# Mutating an antibody Fv against a bacterial SUI1 domain-containing protein

The target was a bacterial SUI1 domain-containing protein: MRQESYKKQVPQGTQVYSTDPDPLPPPAAPDPGPPPKQQTARIWRDSKRRKGKTVTVIGGLQHDPATFEELLKTLKKSLGAGGTFKDGEIEIQGDHREAISAFFLKLGYKVKAVGG

The starting antibody Fv, numbered sequentially along each chain, was: VH: EVKLHQSGAELVNPGASVKISCKAPGYTSRTNYIEWVKQRPGHGLEWIGEIYLEDGDTNYNEKFKDKATFTADTSSNTAYMQLSSLTSDDSAVYYCAKGAIIYWGQGTTVTVSS VL: DIELTQSPSSMYASLGERVTITCKASQDVKGYLNWFQQKPGKSPKTLIYHASRLKDGVPSRFSGSGSGQDYSLIISSLEFEDMGIYYCLQSASPTSTFGGGTKLELK

Computed backbone of the complex, before any changes:
Amino acid sequence: MRQESYKKQVPQGTQVYSTDPDPLPPPAAPDPGPPPKQQTARIWRDSKRRKGKTVTVIGGLQHDPATFEELLKTLKKSLGAGGTFKDGEIEIQGDHREAISAFFLKLGYKVKAVGG
Amino acid sequence: EVKLHQSGAELVNPGASVKISCKAPGYTSRTNYIEWVKQRPGHGLEWIGEIYLEDGDTNYNEKFKDKATFTADTSSNTAYMQLSSLTSDDSAVYYCAKGAIIYWGQGTTVTVSS
Amino acid sequence: DIELTQSPSSMYASLGERVTITCKASQDVKGYLNWFQQKPGKSPKTLIYHASRLKDGVPSRFSGSGSGQDYSLIISSLEFEDMGIYYCLQSASPTSTFGGGTKLELK
């Protein structure tokens, strides 16, 4: 319990100011992945089960979880549709292939349709 | 339904070059890659490479890097493949495709005369 | 480059039989694997995209399955019109590759 408050402050253990006032090294930032121009959003339609529901799937992207969450949130708001992030892929309810392609193109990604 | 239209058959001399066109009519908003595929008579399919129409960026199969050159005209939504220094091994049907090879052109037959 | 190995390279089957064709990748292709049919003298026709998704207009007797490195195309009940050569393609890397093909002939 109290040991965990120690680790929050110091990669090296105890808090010591006897050395150079330089701050402790910041925690390693999550790797944001390649910039949009170096990524291709792969977009396809998927008909989930016999219930007749269609989703648009976006795959092939490399981002940290916070960036995926922001992309998902923006897409859901922009399209007025439900969606989820699962197994490295974004799923948006409905057939929104054209609008989603335009969305990623506007953000600077390359886009490749993967199927019908 | 995406339809790709390729230029017509070519009969060419050894050592010459040929340029094949592939037009993606009006409905290209979902992808800007055009991919090229080779098939010699009696043989399987070989991926040659691809071009991104918007900026001309290319990916080539290493086998074809010194044989094929891709270009694009974004105003007409047309991709081109030039084949150089033609030999009998280059006699084949050449396809363009898009959407991770989901939509196919009709093919262009290139025959290199003896 | 990711290599794809199709099996068998050729086969004979009877009308109504269940046919299975396999495609093994040299590394994980994450479901970015398509299946095509080519009849003599014709352009290839897409059957399956993203491992298991049936392209619109393709008969429901065709199905695809698999993940990682191992994928299959299945014809549940072979019909006369299914004769031809079948190819797989991976598009997981910037350099796509085709399998060597499987020739399917009717007995």

Every effect came from comparing predicted interfaces, so structures and outcomes alike were computed rather than measured.

## Round 1: heavy-chain N32D

Heavy-chain N32D, in CDR-H1, left predicted binding about the same. The asparagine had only grazed target V111, whereas the aspartate lay against target K112 and hydrogen-bonded to the A113 backbone. Those new contacts brought no clear advantage, and the starting design stayed.

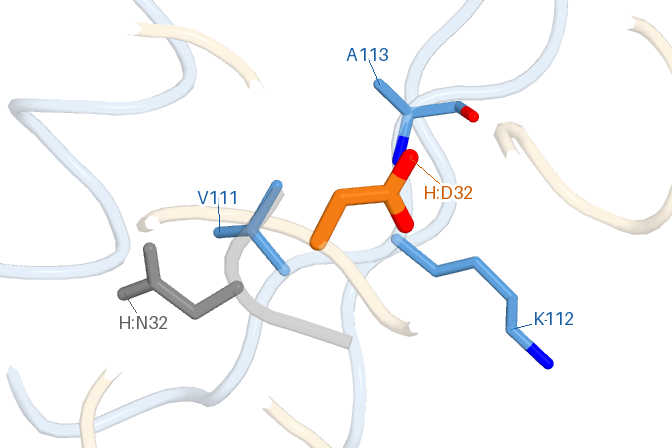
Heavy-chain N32D, with the old side chain gray, the new one orange, and target V111, K112 and A113 blue. The close-ups each come from a single predicted structure, whose polar contacts are dashed; the discussion ignores those that don't recur across predictions.

## Round 2: light-chain R53K

Light-chain R53K came out ahead in the prediction and was carried forward. Why? The local contacts didn't say: both side chains reached from CDR-L2 to form a salt bridge with target D46. Elsewhere, heavy-chain T31 met target L105 and heavy-chain Y52 hydrogen-bonded to the target's V111 backbone, so perhaps the interface as a whole settled better.

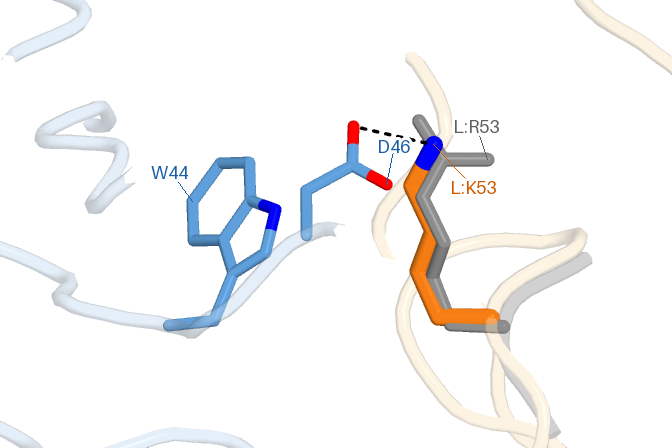
Light-chain R53K beside target W44 and D46.

## Round 3: heavy-chain Y52R + light-chain D56N

Heavy-chain Y52R + light-chain D56N was predicted to bind far worse. In CDR-H2, Y52 had rested on target K110, while in CDR-L2, D56 had paired with target R45. The variant could not be placed reliably, but adding a positive charge near a lysine while removing an arginine's acidic partner plausibly spoiled the charge match.

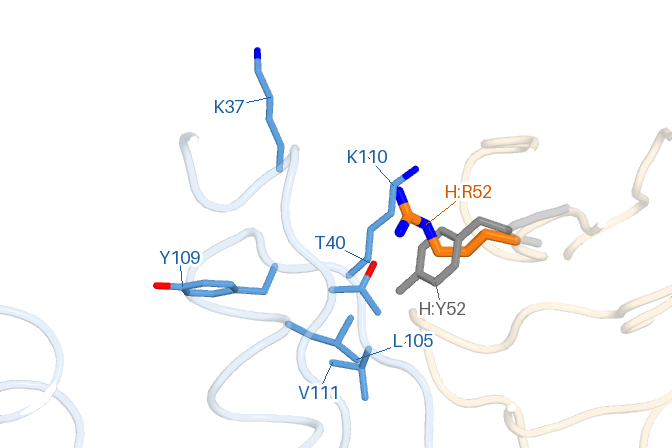
Heavy-chain Y52R laid onto the earlier pose, with target residues including K110 and V111.

## Round 4: heavy-chain T31R + D55S

The prediction put heavy-chain T31R + D55S far behind. T31 had touched target L105, and D55, in CDR-H2, had formed a salt bridge with target K110. Again no trustworthy pose emerged. The binder had again become more positive against a basic surface, though neither mutation could be blamed alone.

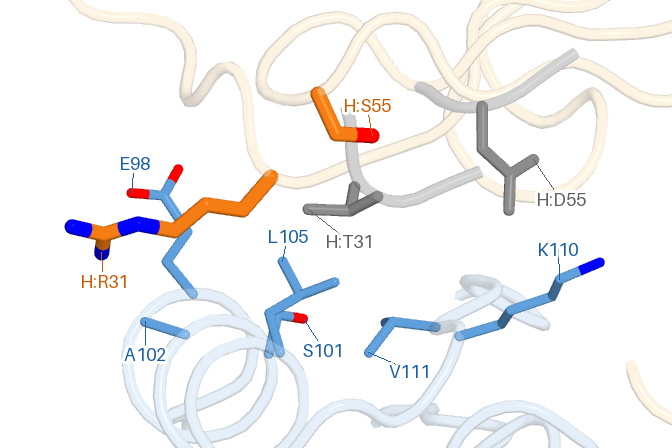
Heavy-chain T31R + D55S, with target residues including E98, L105 and K110.

## Round 5: heavy-chain Y52D

Heavy-chain Y52D made little predicted difference and was set aside. The aspartate formed a salt bridge with target K110, giving up the tyrosine's packing there and its hydrogen bond to the V111 backbone. Heavy-chain Y33 and E35 also lost polar contacts with target T40 and K112, respectively. Gains and losses seemed to cancel.

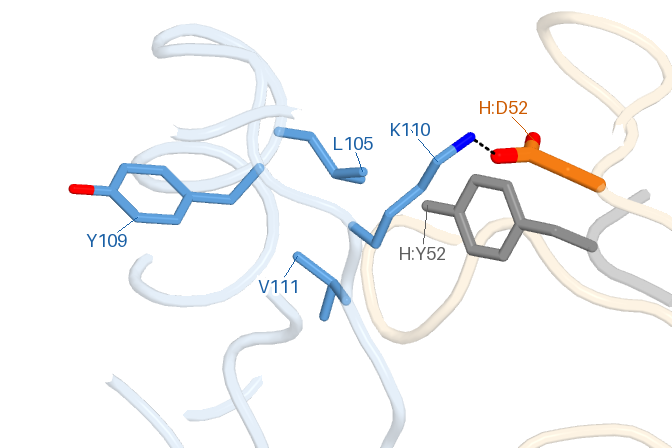
Heavy-chain Y52D near target L105, Y109, K110 and V111.

## Round 6: light-chain D56P

Light-chain D56P was expected to hurt binding and was dropped. The salt bridge to target R45 disappeared, and proline made no lasting contact in its place. That suggested the charge pair mattered, although proline might also have strained the loop.

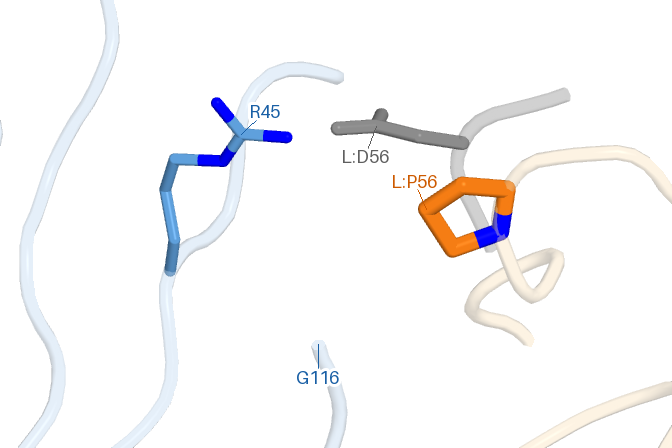
Light-chain D56P with target R45 and G116.

## Round 7: heavy-chain I102T

Heavy-chain I102T, in CDR-H3, was predicted to strengthen binding and joined the best design so far. Isoleucine had leaned on target V114 and G115. Threonine stayed against G115 and hydrogen-bonded to its backbone. Glycine offers mostly backbone to a partner, which may explain why a small polar side chain suited this spot.

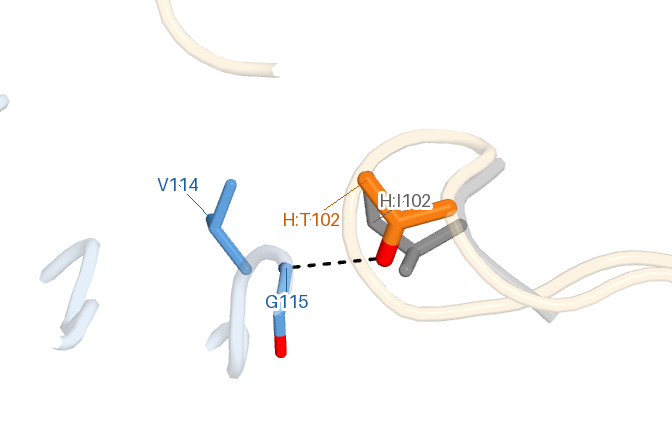
Heavy-chain I102T beside target V114 and G115.

## Round 8: heavy-chain T31S

With heavy-chain T31S, the prediction stayed roughly level, and threonine was retained. T31 had no persistent contact by this stage, whereas serine nestled against target K112 and A113. Neighbouring heavy-chain S29 and R30 gained contacts too. As in round 1, a busier interface did not mean better predicted binding.

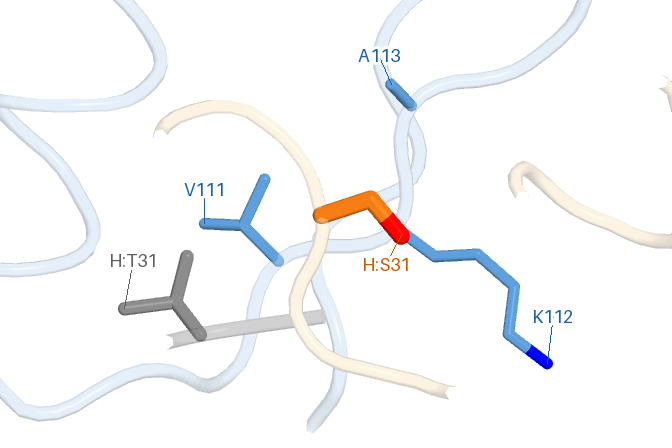
Heavy-chain T31S, with the old binder laid onto the new pose, near target V111, K112 and A113.

## Round 9: heavy-chain T31N + light-chain Y32E

Heavy-chain T31N + light-chain Y32E came out behind in the prediction. The asparagine merely brushed target A113. In CDR-L1, Y32 had covered target R42 and W44 and hydrogen-bonded to the G60 backbone, while glutamate kept only R42, adding a salt bridge. That charge pair probably failed to repay the lost ring, though the mutations were not separated.

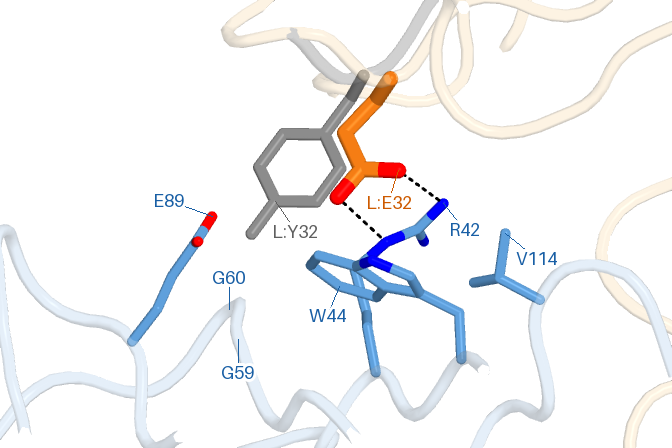
Light-chain Y32E among target residues including R42, W44 and G60.

## Round 10: heavy-chain Y52D + G99D

Heavy-chain Y52D + G99D was predicted to bind better, and both mutations were kept. D52 again traded the tyrosine's contacts for a salt bridge with target K110. In CDR-H3, D99 pressed against target A113, which glycine had hardly reached. Heavy-chain T31 settled onto target V111 and K112, although heavy-chain T102 lost its hydrogen bond. Since Y52D alone had been neutral in an earlier background, the benefit probably came from G99D or from the combination.

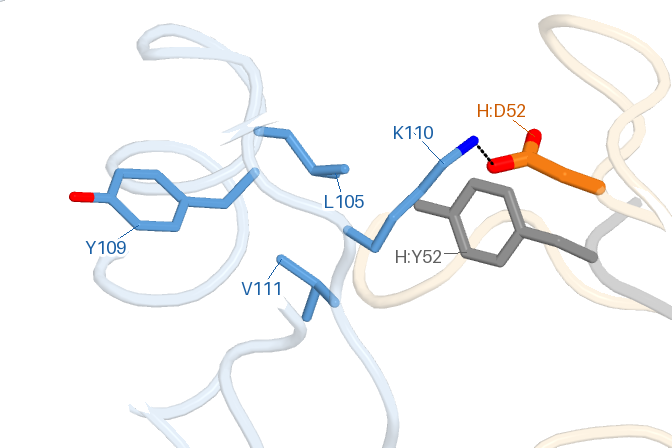
Heavy-chain Y52D with target L105, Y109, K110 and V111.

## Round 11: light-chain S91Y

Light-chain S91Y, in CDR-L3, was predicted to weaken binding sharply. The residue's backbone still hydrogen-bonded to target R42, and the ring added packing against R42 and V114. But light-chain Y32 and N34 both lost their hold on target V114, suggesting that the bulky newcomer displaced useful neighbours.

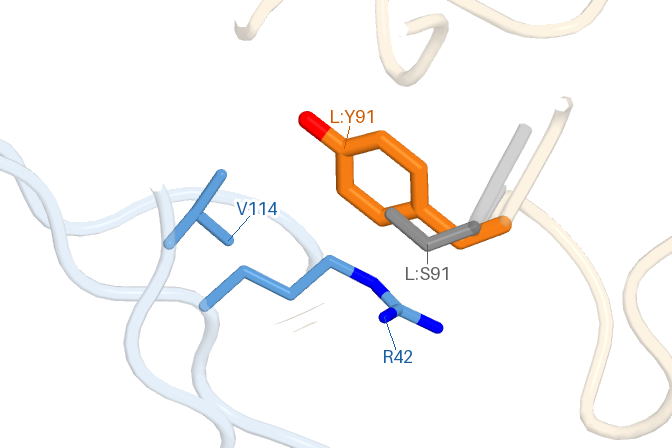
Light-chain S91Y beside target R42 and V114.

## Round 12: light-chain Y49R + D56N

Light-chain Y49R + D56N fell far behind in the prediction. Y49, a framework residue, had lain across target W44, G115 and G116 and hydrogen-bonded to the R45 backbone. Now the binder adopted a different pose, with its new arginine paired to target D31 and its salt bridge to target R45 gone. Losing both anchors likely undid the original arrangement.

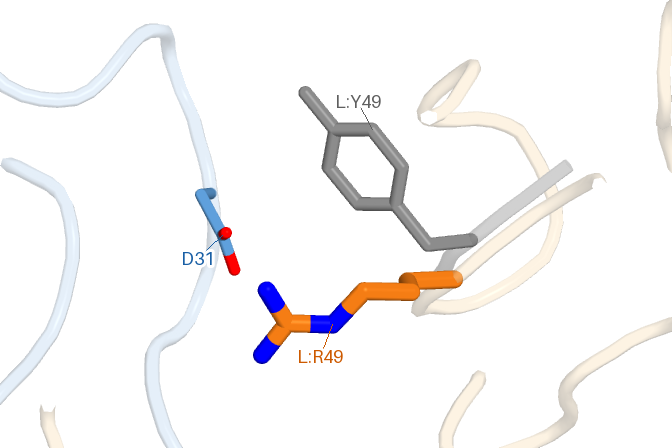
Light-chain Y49R and target D31, with the old binder laid onto the new pose.

## Round 13: heavy-chain T31I + light-chain D56S

Heavy-chain T31I + light-chain D56S was expected to hurt binding. Threonine had touched target V111, K112 and A113, but isoleucine kept only A113. Serine, meanwhile, gave up the salt bridge to target R45. Either loss could have contributed, and the latter echoed round 6.

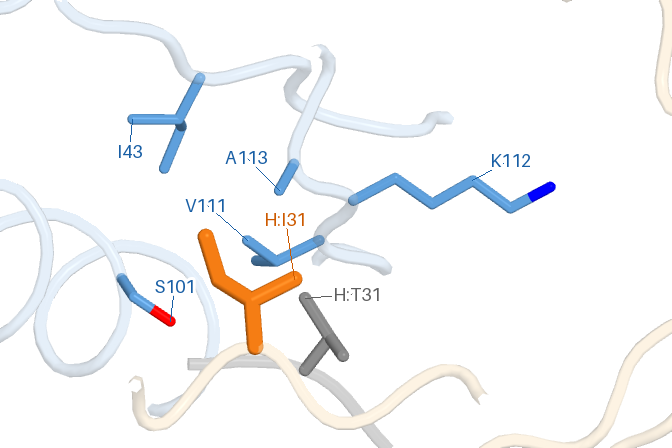
Heavy-chain T31I with target residues including V111, K112 and A113.

## Round 14: light-chain S91E

Light-chain S91E was predicted to bind worse. You might have expected a salt bridge with target R42, but glutamate made only the backbone hydrogen bond that serine already had. Heavy-chain T31 also exchanged its packing for a hydrogen bond to the target's V111 backbone. An unpaired charge at the interface may have been costly.

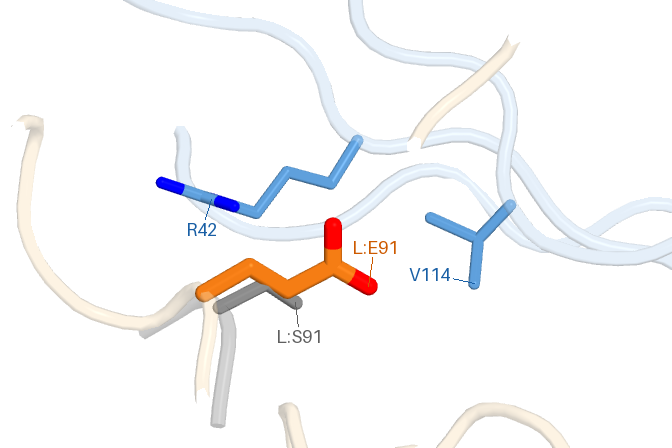
Light-chain S91E near target R42 and V114.

## Round 15: heavy-chain E50Y + light-chain Y32I

Heavy-chain E50Y + light-chain Y32I came out far behind in the prediction. E50, in CDR-H2, had paired with target K112, and light-chain Y32 had spanned target R42, W44 and V114. Removing both the acid and the ring was a likely cause, but there was no dependable pose to confirm it.

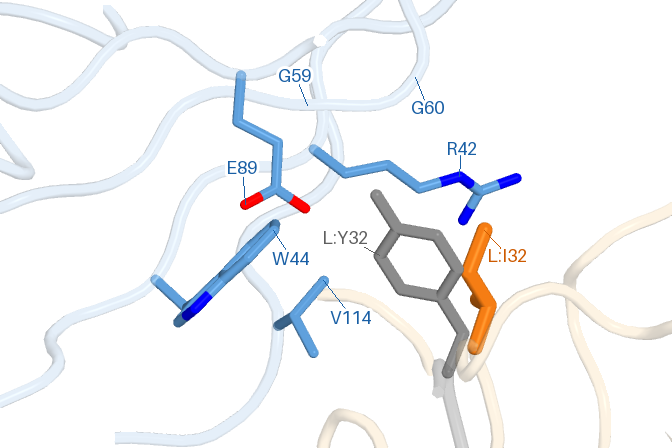
Light-chain Y32I with target residues including R42, W44 and V114.

## The final design: heavy-chain Y52D + G99D + I102T + light-chain R53K

The overall best emerged in round 10 and was predicted to bind far better than the start, with a confidently modelled interface.

Its sequence was: VH: EVKLHQSGAELVNPGASVKISCKAPGYTSRTNYIEWVKQRPGHGLEWIGEIDLEDGDTNYNEKFKDKATFTADTSSNTAYMQLSSLTSDDSAVYYCAKDAITYWGQGTTVTVSS VL: DIELTQSPSSMYASLGERVTITCKASQDVKGYLNWFQQKPGKSPKTLIYHASKLKDGVPSRFSGSGSGQDYSLIISSLEFEDMGIYYCLQSASPTSTFGGGTKLELK

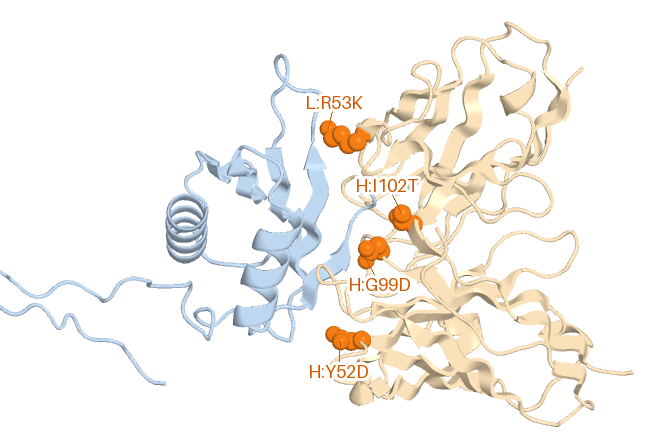
The whole final complex, with the target pale blue, the binder pale orange and the mutated side chains as orange spheres.

So what did this target want? First, the predictions favored acids facing its basic residues: heavy-chain D52, D55 and D57 around target K110, heavy-chain E50 at target K112, and light-chain D56 at target R45. Opposite target D46, they preferred lysine to arginine at light-chain position 53.

Second, they favored keeping the aromatic light-chain Y32 and Y49 around target W44, though these were only ever replaced alongside other mutations. Along the target's C-terminal stretch, they favored compact polar side chains: heavy-chain T31, D99 and T102.

Finally, the predictions argued against bulk or negative charge in place of light-chain S91, and against combinations that added arginine while removing a paired acid. New contacts alone were a poor guide, because what the neighbours lost seemed to matter as well.